# Mutational analysis of a minibinder against a Halobacillus DUF1499 protein

The target was a DUF1499 domain-containing protein from Halobacillus.

Target sequence: MAKEWLGVRNGELAPCPNSPNCISTQAQRPPQKMESLPFFHDKDGAKNVILNIIGAEKGTEIQSQHEDYLHVVFTSKFLKFKDDVEFYFDQLEERVHFRSASRVGCIDFGVNRKRMERISKEYLDQMKGASS

Starting binder sequence: MSFEEFLDEALRRLEKGGMKLIEYLSIAYSLMGYADEEFEKLKDDPKKLAVIEEQMEILAEKVKKVRAIGSEDMKEELRAFLLTVFNEVKKAVQ

Folding the sequences together gives this model.
């Protein structure tokens, strides 16, 4: 079982299970922990940049969207397995939190991390371009 | 890790062997995930892309068959198949 629930509870995304195929900005330790992203101006701006990145991505589908939360499903090109990617836009701390978990498998050699590192880089690049 | 580093590490484990079926399946899933993440780079070289896409399609069909059977008896067949696929992909990206 890759995970137990989706969404935000008390400012937190679901904890990662004891499985290497999950990463989270709210995890406590490597290899699951990643750094959250800053807002550039405000929550709506951060959310819109994430939406633009997801919209340009092949194999993505937004499953639910709320004021401070996105749930996106990434479907692999070749086998059609699915990863759940969630974003929480924490207004109080002005941080973008995210969690990426595969629905199947037990070893992923860091592929969830690689994806989120790419998305994080694109986000930061767009934020720098917008401010300059 | 880079795609090349992943291929080398996975090949090392595949050559060593001794894994359970679910571990071999996870290696297959990881290759497909890495290929997805490398897709934009691969578009600039259609010959490399064609080889990798063909190997991913063949791998996906094999994984479907192995999962349908679900028996540990399939693990050595999948291991040998993965060695072939990983070596073809490694040659293609060099």
């Amino acid at each position: 079982m890759a995970k137990e629930w989706l969404g935000v509870r008390n400012g937190e995304l679901a904890p990662c299970p004891n499985s290497p195929n999950c990463i989270s900005t709210q995890a406590q330790r490597p290899p699951q922990k990643m750094e959250s992203l800053p807002f550039f101006h405000d929550k709506d701006g951060a959310k819109n940049v994430i939406l633009n990145i997801i919209g340009a991505e092949k194999g993505t589908e937004i499953q639910s969207q709320h004021e401070d939360y996105l749930h996106v499903v990434f479907t692999s090109k070749f086998l059609k397995f699915k990863d759940d990617v969630e974003f929480y836009f924490d207004q109080l701390e002005e941080r973008v939190h995210f969690r990426s978990a595969s629905r199947v498998g037990c070893i992923d050699f860091g592929v969830n991390r690689k994806r989120m590192e790419r998305i994080s880089k694109e986000y930061l690049d767009q934020m720098k371009g917008a401010s300059s | 890790m880079s795609f090349e580093e992943f291929l080398d590490e996975a090949l090392r484990r595949l050559e060593k062997g001794g894994m359970k079926l679910i571990e071999y399946l996870s290696i297959a899933y990881s290759l497909m995930g890495y290929a997805d993440e490398e897709f934009e780079k691969l578009k600039d070289d259609p010959k490399k892309l064609a080889v990798i896409e063909e190997q991913m399609e063949i791998l996906a069909e094999k994984v479907k068959k192995v999962r349908a059977i679900g028996s540990e008896d399939m693990k050595e067949e999948l291991r040998a198949f993965l060695l072939t696929v990983f070596n073809e992909v490694k040659k293609a990206v060099q």

All structures were predicted, and every binding outcome was computed from their interfaces rather than measured.

Round 1. R13I and M56L together reduced predicted binding relative to the starting design, which remained the baseline. Binder Arg13 in helix 1 had rested against target Phe109, and binder Met56 in helix 3 against target Phe78. The mutant could not be placed reliably on the target, and the round did not separate the two effects.

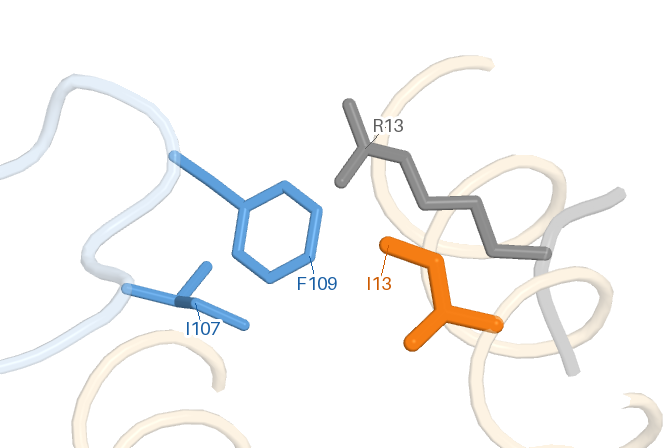
R13I beside target Ile107 and Phe109, with the old side chain gray, the new one orange and target residues blue. These views use one predicted model apiece and draw its polar contacts as dashes; some don't hold up in repeat predictions, and the text doesn't count them.

Round 2. R13W was predicted to be deleterious. Tryptophan could in principle stack with target Phe109, the partner of the original arginine, but no dependable complex emerged.

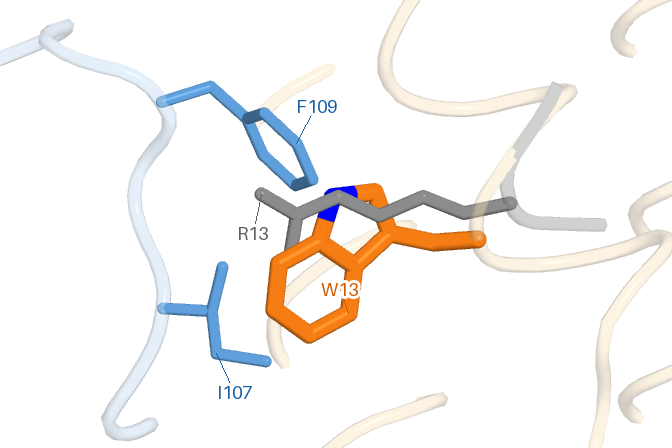
R13W with target Ile107 and Phe109.

Round 3. The R13T mutant was expected to be a weaker binder, and its position on the target was uncertain. Threonine may be too short to replace the contact between arginine and target Phe109.

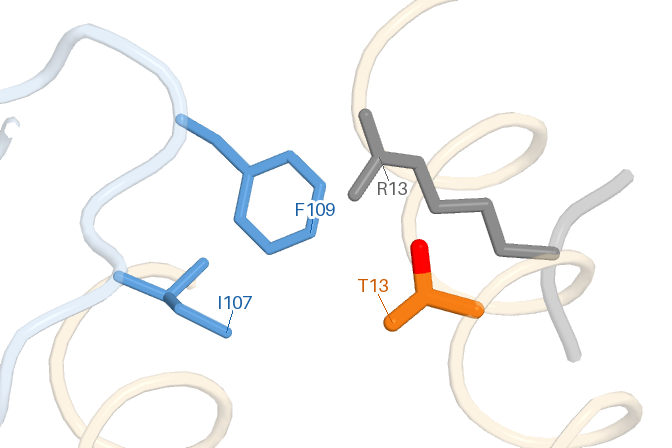
R13T near target Ile107 and Phe109.

Round 4. R13I alone gave a predicted loss, again without a well-defined complex. It was therefore deleterious even without M56L. Since aromatic, small polar and aliphatic replacements all fared worse, arginine's flexible reach or its charge probably mattered beside target Phe109.

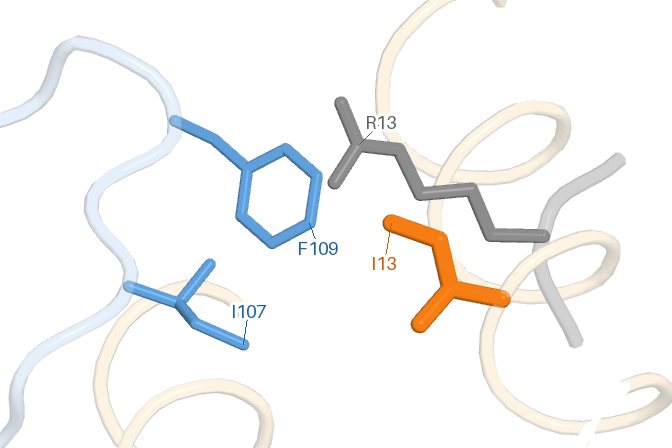
R13I alongside target Ile107 and Phe109.

Round 5. With E37R and E53M, the design was predicted to bind worse. Binder Glu37 in helix 2 had formed salt bridges with target Arg115 and Arg118, and binder Glu53 in helix 3 with target Lys77. No reliable binding mode was found. Reversing one charge and removing the other plausibly spoiled the match to these basic residues, although neither mutation was tested alone.

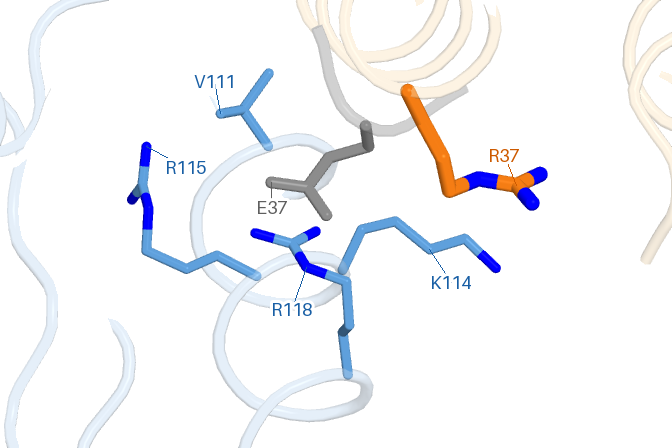
E37R with target Val111, Lys114, Arg115 and Arg118.

Round 6. M32E greatly improved predicted binding and became the baseline. Binder Met32 in helix 2 had lain against target Phe78 and Leu79. Glutamate kept those contacts and added hydrogen bonds to target Ser76 and the backbone of Lys77, Phe78 and Leu79. A carboxylate can accept hydrogen bonds from consecutive backbone amides, which probably anchored this loop. Nearby, binder Tyr29 exchanged its contacts with target Leu79, Val104 and Gly105 for one with Val111 and a hydrogen bond to Asp83.

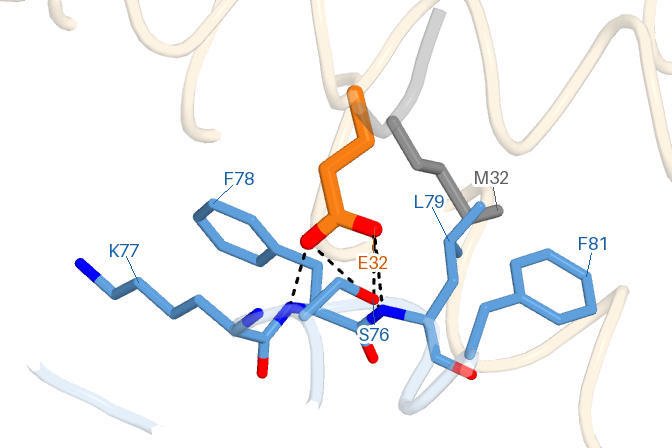
M32E with target Ser76, Lys77, Phe78, Leu79 and Phe81.

Round 7. S30D was predicted to be neutral and was not retained. At this helix 2 position, aspartate preserved serine's contact with target Phe109 and also reached Val111. Changes elsewhere may have cancelled out: binder Met1 and Tyr29 met target Phe109 and Ser102, respectively, but Tyr29 lost a hydrogen bond to target Arg115 and binder Val63 left target Leu79.

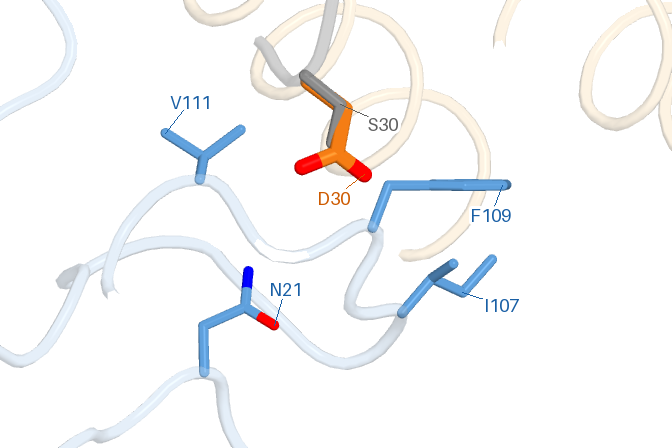
S30D with target Asn21, Ile107, Phe109 and Val111.

Round 8. S30V reduced predicted binding. Valine touched target Asp108 and Val111 as well as Phe109, while binder Tyr29 traded a hydrogen bond with target Arg115 for one with Ser102. These contacts did not clearly explain the loss.

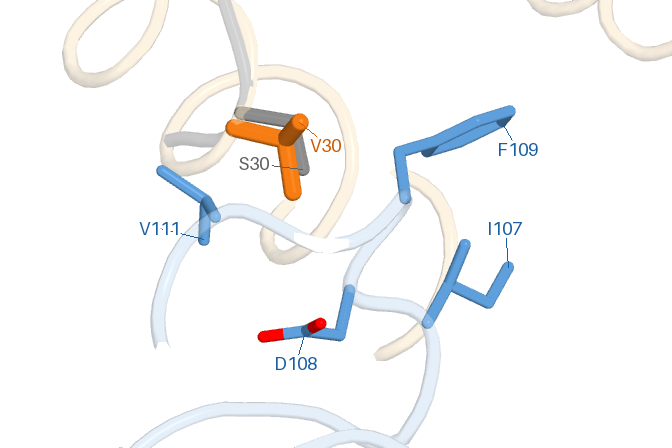
S30V with target Ile107, Asp108, Phe109 and Val111.

Round 9. The helix 3 pair A60Y and V63Y was predicted to be deleterious. Binder position 60 extended its contacts from target Phe78 to include Leu79, and position 63 from target Leu79 to include Phe81. However, binder Arg67 lost target Phe81, and binder Tyr29 again switched from target Arg115 to Ser102. The two rings may have been too bulky together for this hydrophobic patch.

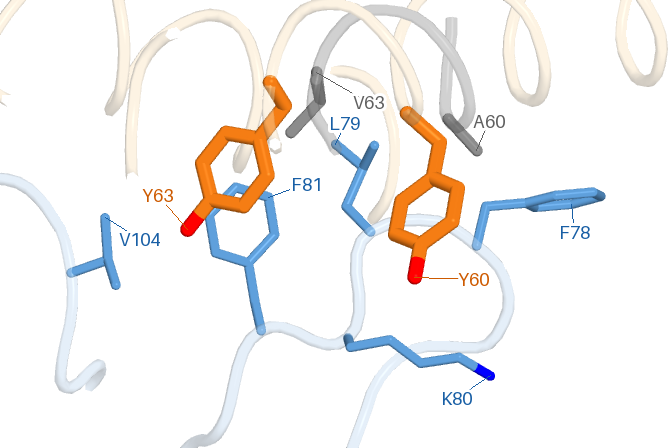
A60Y and V63Y with target Phe78, Leu79, Lys80, Phe81 and Val104.

Round 10. E32K produced a large predicted loss, leaving no trustworthy model of the complex. Lysine cannot accept hydrogen bonds as binder Glu32 apparently did from the target's Ser76 to Leu79 segment, which supported an anchoring role for the carboxylate.

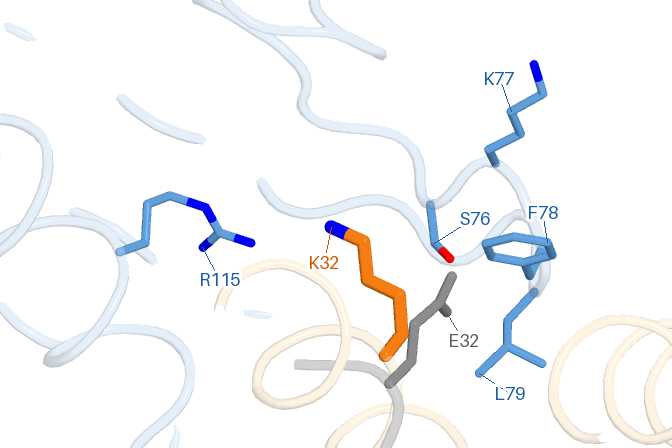
E32K with target Ser76, Lys77, Phe78, Leu79 and Arg115.

Round 11. The design carrying E23D and S30Q, both in helix 2, was expected to be a weaker binder. Binder Glu23 had touched target Cys106 and Ile107; aspartate kept Ile107 and hydrogen-bonded to the Cys106 backbone. Binder Gln30 added hydrogen bonds to the target backbone at Ile107 and Phe109. Yet binder Ser26 lost its own bond to the target Cys106 backbone and its contact with Ile107, which may have outweighed the additions.

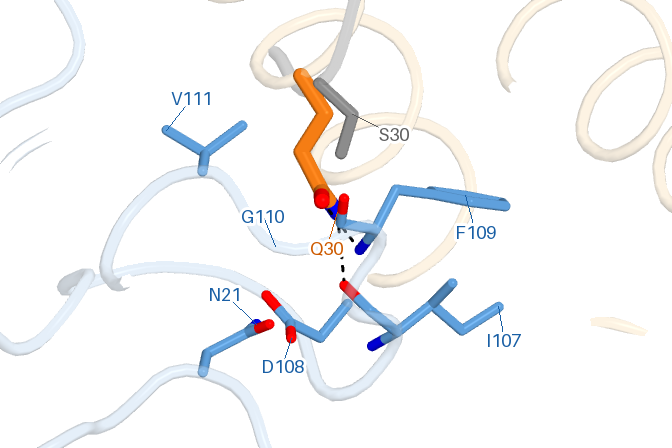
S30Q with target Asn21 and the stretch from Ile107 to Val111.

Round 12. Predicted binding was reduced by F6N combined with L25I. Binder Phe6 in helix 1 had packed against target Phe109, which asparagine only grazed. In helix 2, Ile25 engaged target Phe81 more fully than leucine had, but other contacts disappeared, including that of binder Tyr34 with target Val111. Loss of the aromatic pairing was a plausible cause, though it was not isolated.

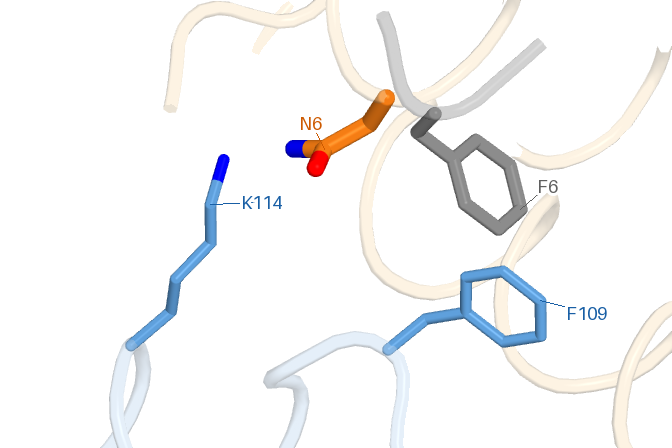
F6N with target Phe109 and Lys114.

Round 13. R67S left predicted binding essentially unchanged and was not adopted. Binder Arg67 in helix 3 had leaned on target Phe81, whereas serine made no consistent contact, suggesting that this interaction was dispensable.

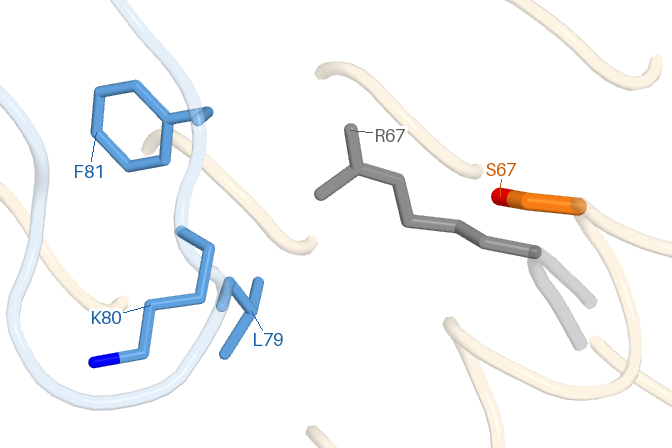
R67S with target Leu79, Lys80 and Phe81.

Round 14. The Y29K mutant was predicted to bind better and became the baseline, with M32E retained. Binder Tyr29 in helix 2 had contacted target Phe81 and Val111 and hydrogen-bonded to Asp83 and Arg115. Lysine stayed against target Phe81, formed a salt bridge with Asp83 and hydrogen-bonded to Ser102. Its aliphatic stem and charged tip appeared well suited to these strand residues, where an aromatic ring sat beside an acid.

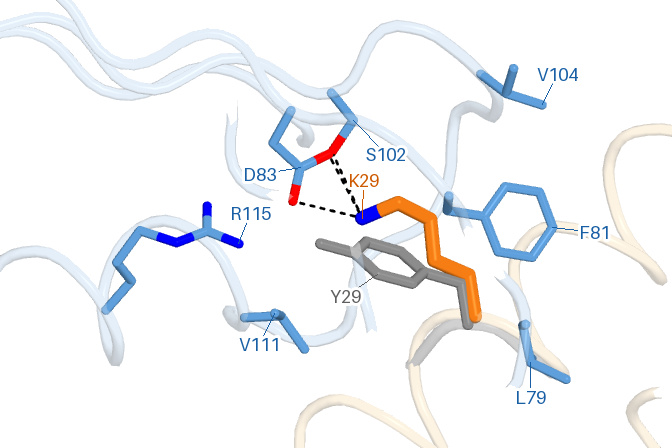
Y29K with target residues including Phe81, Asp83, Ser102, Val111 and Arg115.

Round 15. S30D, tested on the new baseline, was predicted to be deleterious. Here binder Ser30 had hydrogen-bonded to the backbone of target Asp108. Aspartate bonded instead to the target Phe109 backbone and brought its negative charge close to Asp108, while binder Ile27 lost contact with target Phe109. This close approach of like charges was not seen in round 7, which may explain why the same mutation had been neutral there.

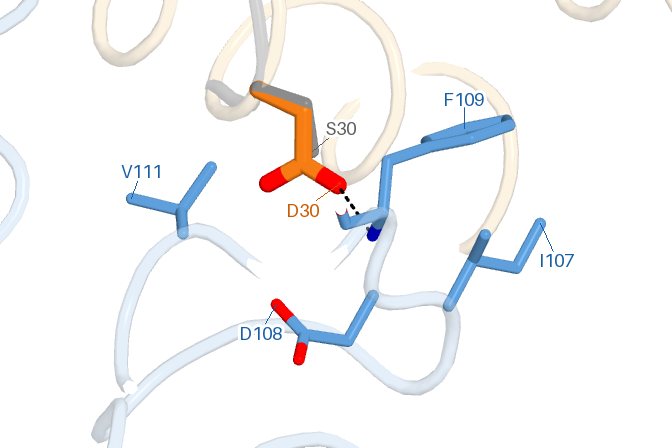
S30D with target Ile107, Asp108, Phe109 and Val111.

Round 16. E57Y was predicted to be neutral, so the baseline stood. Binder Glu57 in helix 3 had rested on target Phe78. Tyrosine only brushed that ring, offering no evident stacking, and binder Met56 lost contact with target Leu79 at little apparent cost.

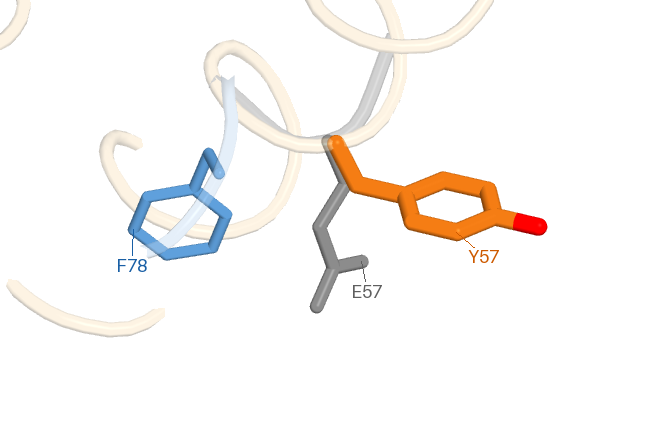
E57Y with target Phe78.

Round 17. With E32K in the Lys29 background, the design was expected to be a much weaker binder. The hydrogen bonds from binder Glu32 to target Ser76 and the adjoining loop backbone were removed, and the binder could not be positioned with confidence. As in round 10, the interface seemed to depend on this glutamate.

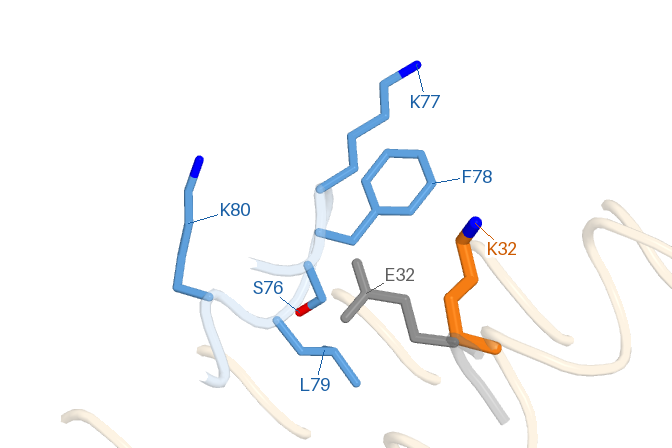
E32K with target Ser76 through Lys80.

Round 18. G33A and F39M, both in helix 2, gave a predicted gain and were carried into the baseline. Binder Gly33 had scarcely reached target Val111, whereas the alanine methyl packed against it; alanine also generally favors a helix more than glycine does. Binder Met39 made less contact with target Phe78 than phenylalanine had. Elsewhere, binder Met1 gained target Phe109 and binder Met56 lost target Leu79. Ala33 offered a plausible explanation, but the gain could be assigned only to the pair.

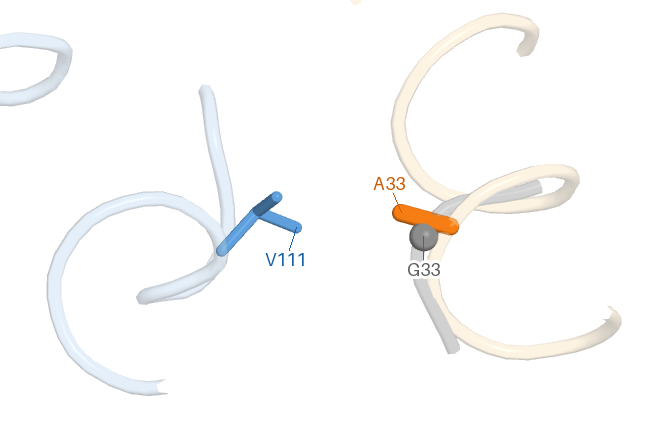
G33A with target Val111.

Round 19. E40L with A60N reduced predicted binding. Binder position 40 in helix 2 had no stable target contact before or after. In helix 3, Asn60 kept alanine's contact with target Phe78 and added Leu79, while binder Glu57 lost Phe78. Together with round 9, this hinted that a small nonpolar residue suited position 60, although it was never mutated alone.

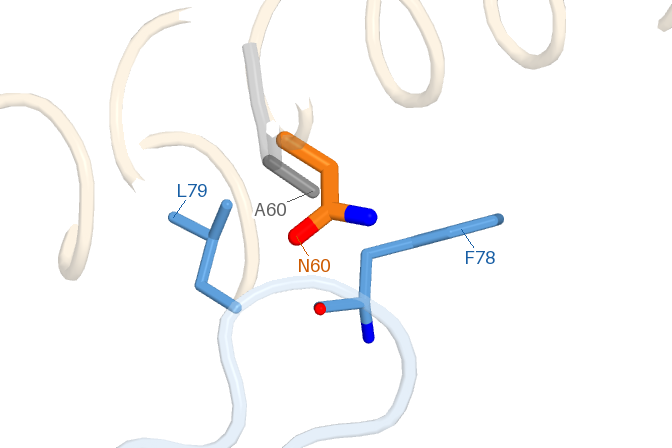
A60N with target Phe78 and Leu79.

The best design came from round 18. It carried Y29K, M32E, G33A and F39M, had a confidently modelled interface and was predicted to bind far better than the starting design.

Final binder sequence: MSFEEFLDEALRRLEKGGMKLIEYLSIAKSLEAYADEEMEKLKDDPKKLAVIEEQMEILAEKVKKVRAIGSEDMKEELRAFLLTVFNEVKKAVQ

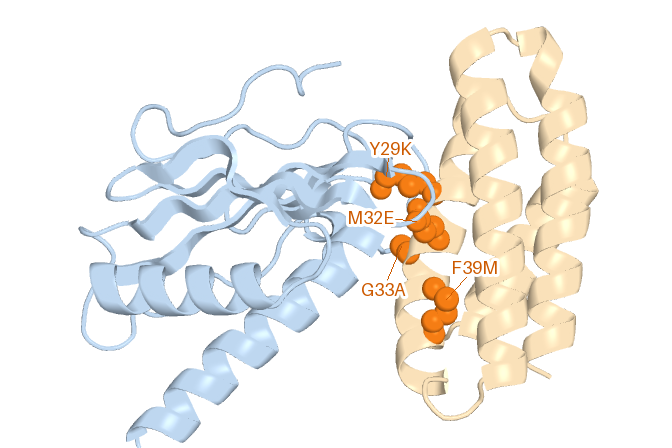
The final complex, with the target pale blue, the binder pale orange and side chains that differ from the start as orange spheres.

The predictions favored an interface centered on binder helix 2. The clearest preference was for glutamate at position 32, hydrogen-bonded to target Ser76 and the Lys77 to Leu79 backbone. Lysine at position 29 complemented target Asp83 and Ser102, and alanine at 33, against target Val111, was favored in combination with Met39. Binder Ser26, Ser30 and Tyr34 held the backbone of the target's Cys106 to Phe109 loop, and binder Glu37 paired with target Lys114. Around these polar contacts, binder Phe6, Arg13, Ile27 and Tyr34 helped enclose target Phe109, while binder Met56, Leu59, Ala60 and Val63 presented a nonpolar face to target Phe78, Leu79 and Phe81.

The predictions argued most strongly against lysine at binder position 32. They also disfavored replacing Arg13, and no tested substitute improved on Ser30. Paired mutations suggested, less certainly, keeping the ring at position 6 and the acids at 37 and 53, and avoiding extra bulk at 60 and 63. Additional contacts alone often brought no predicted gain, particularly when existing hydrogen bonds were displaced.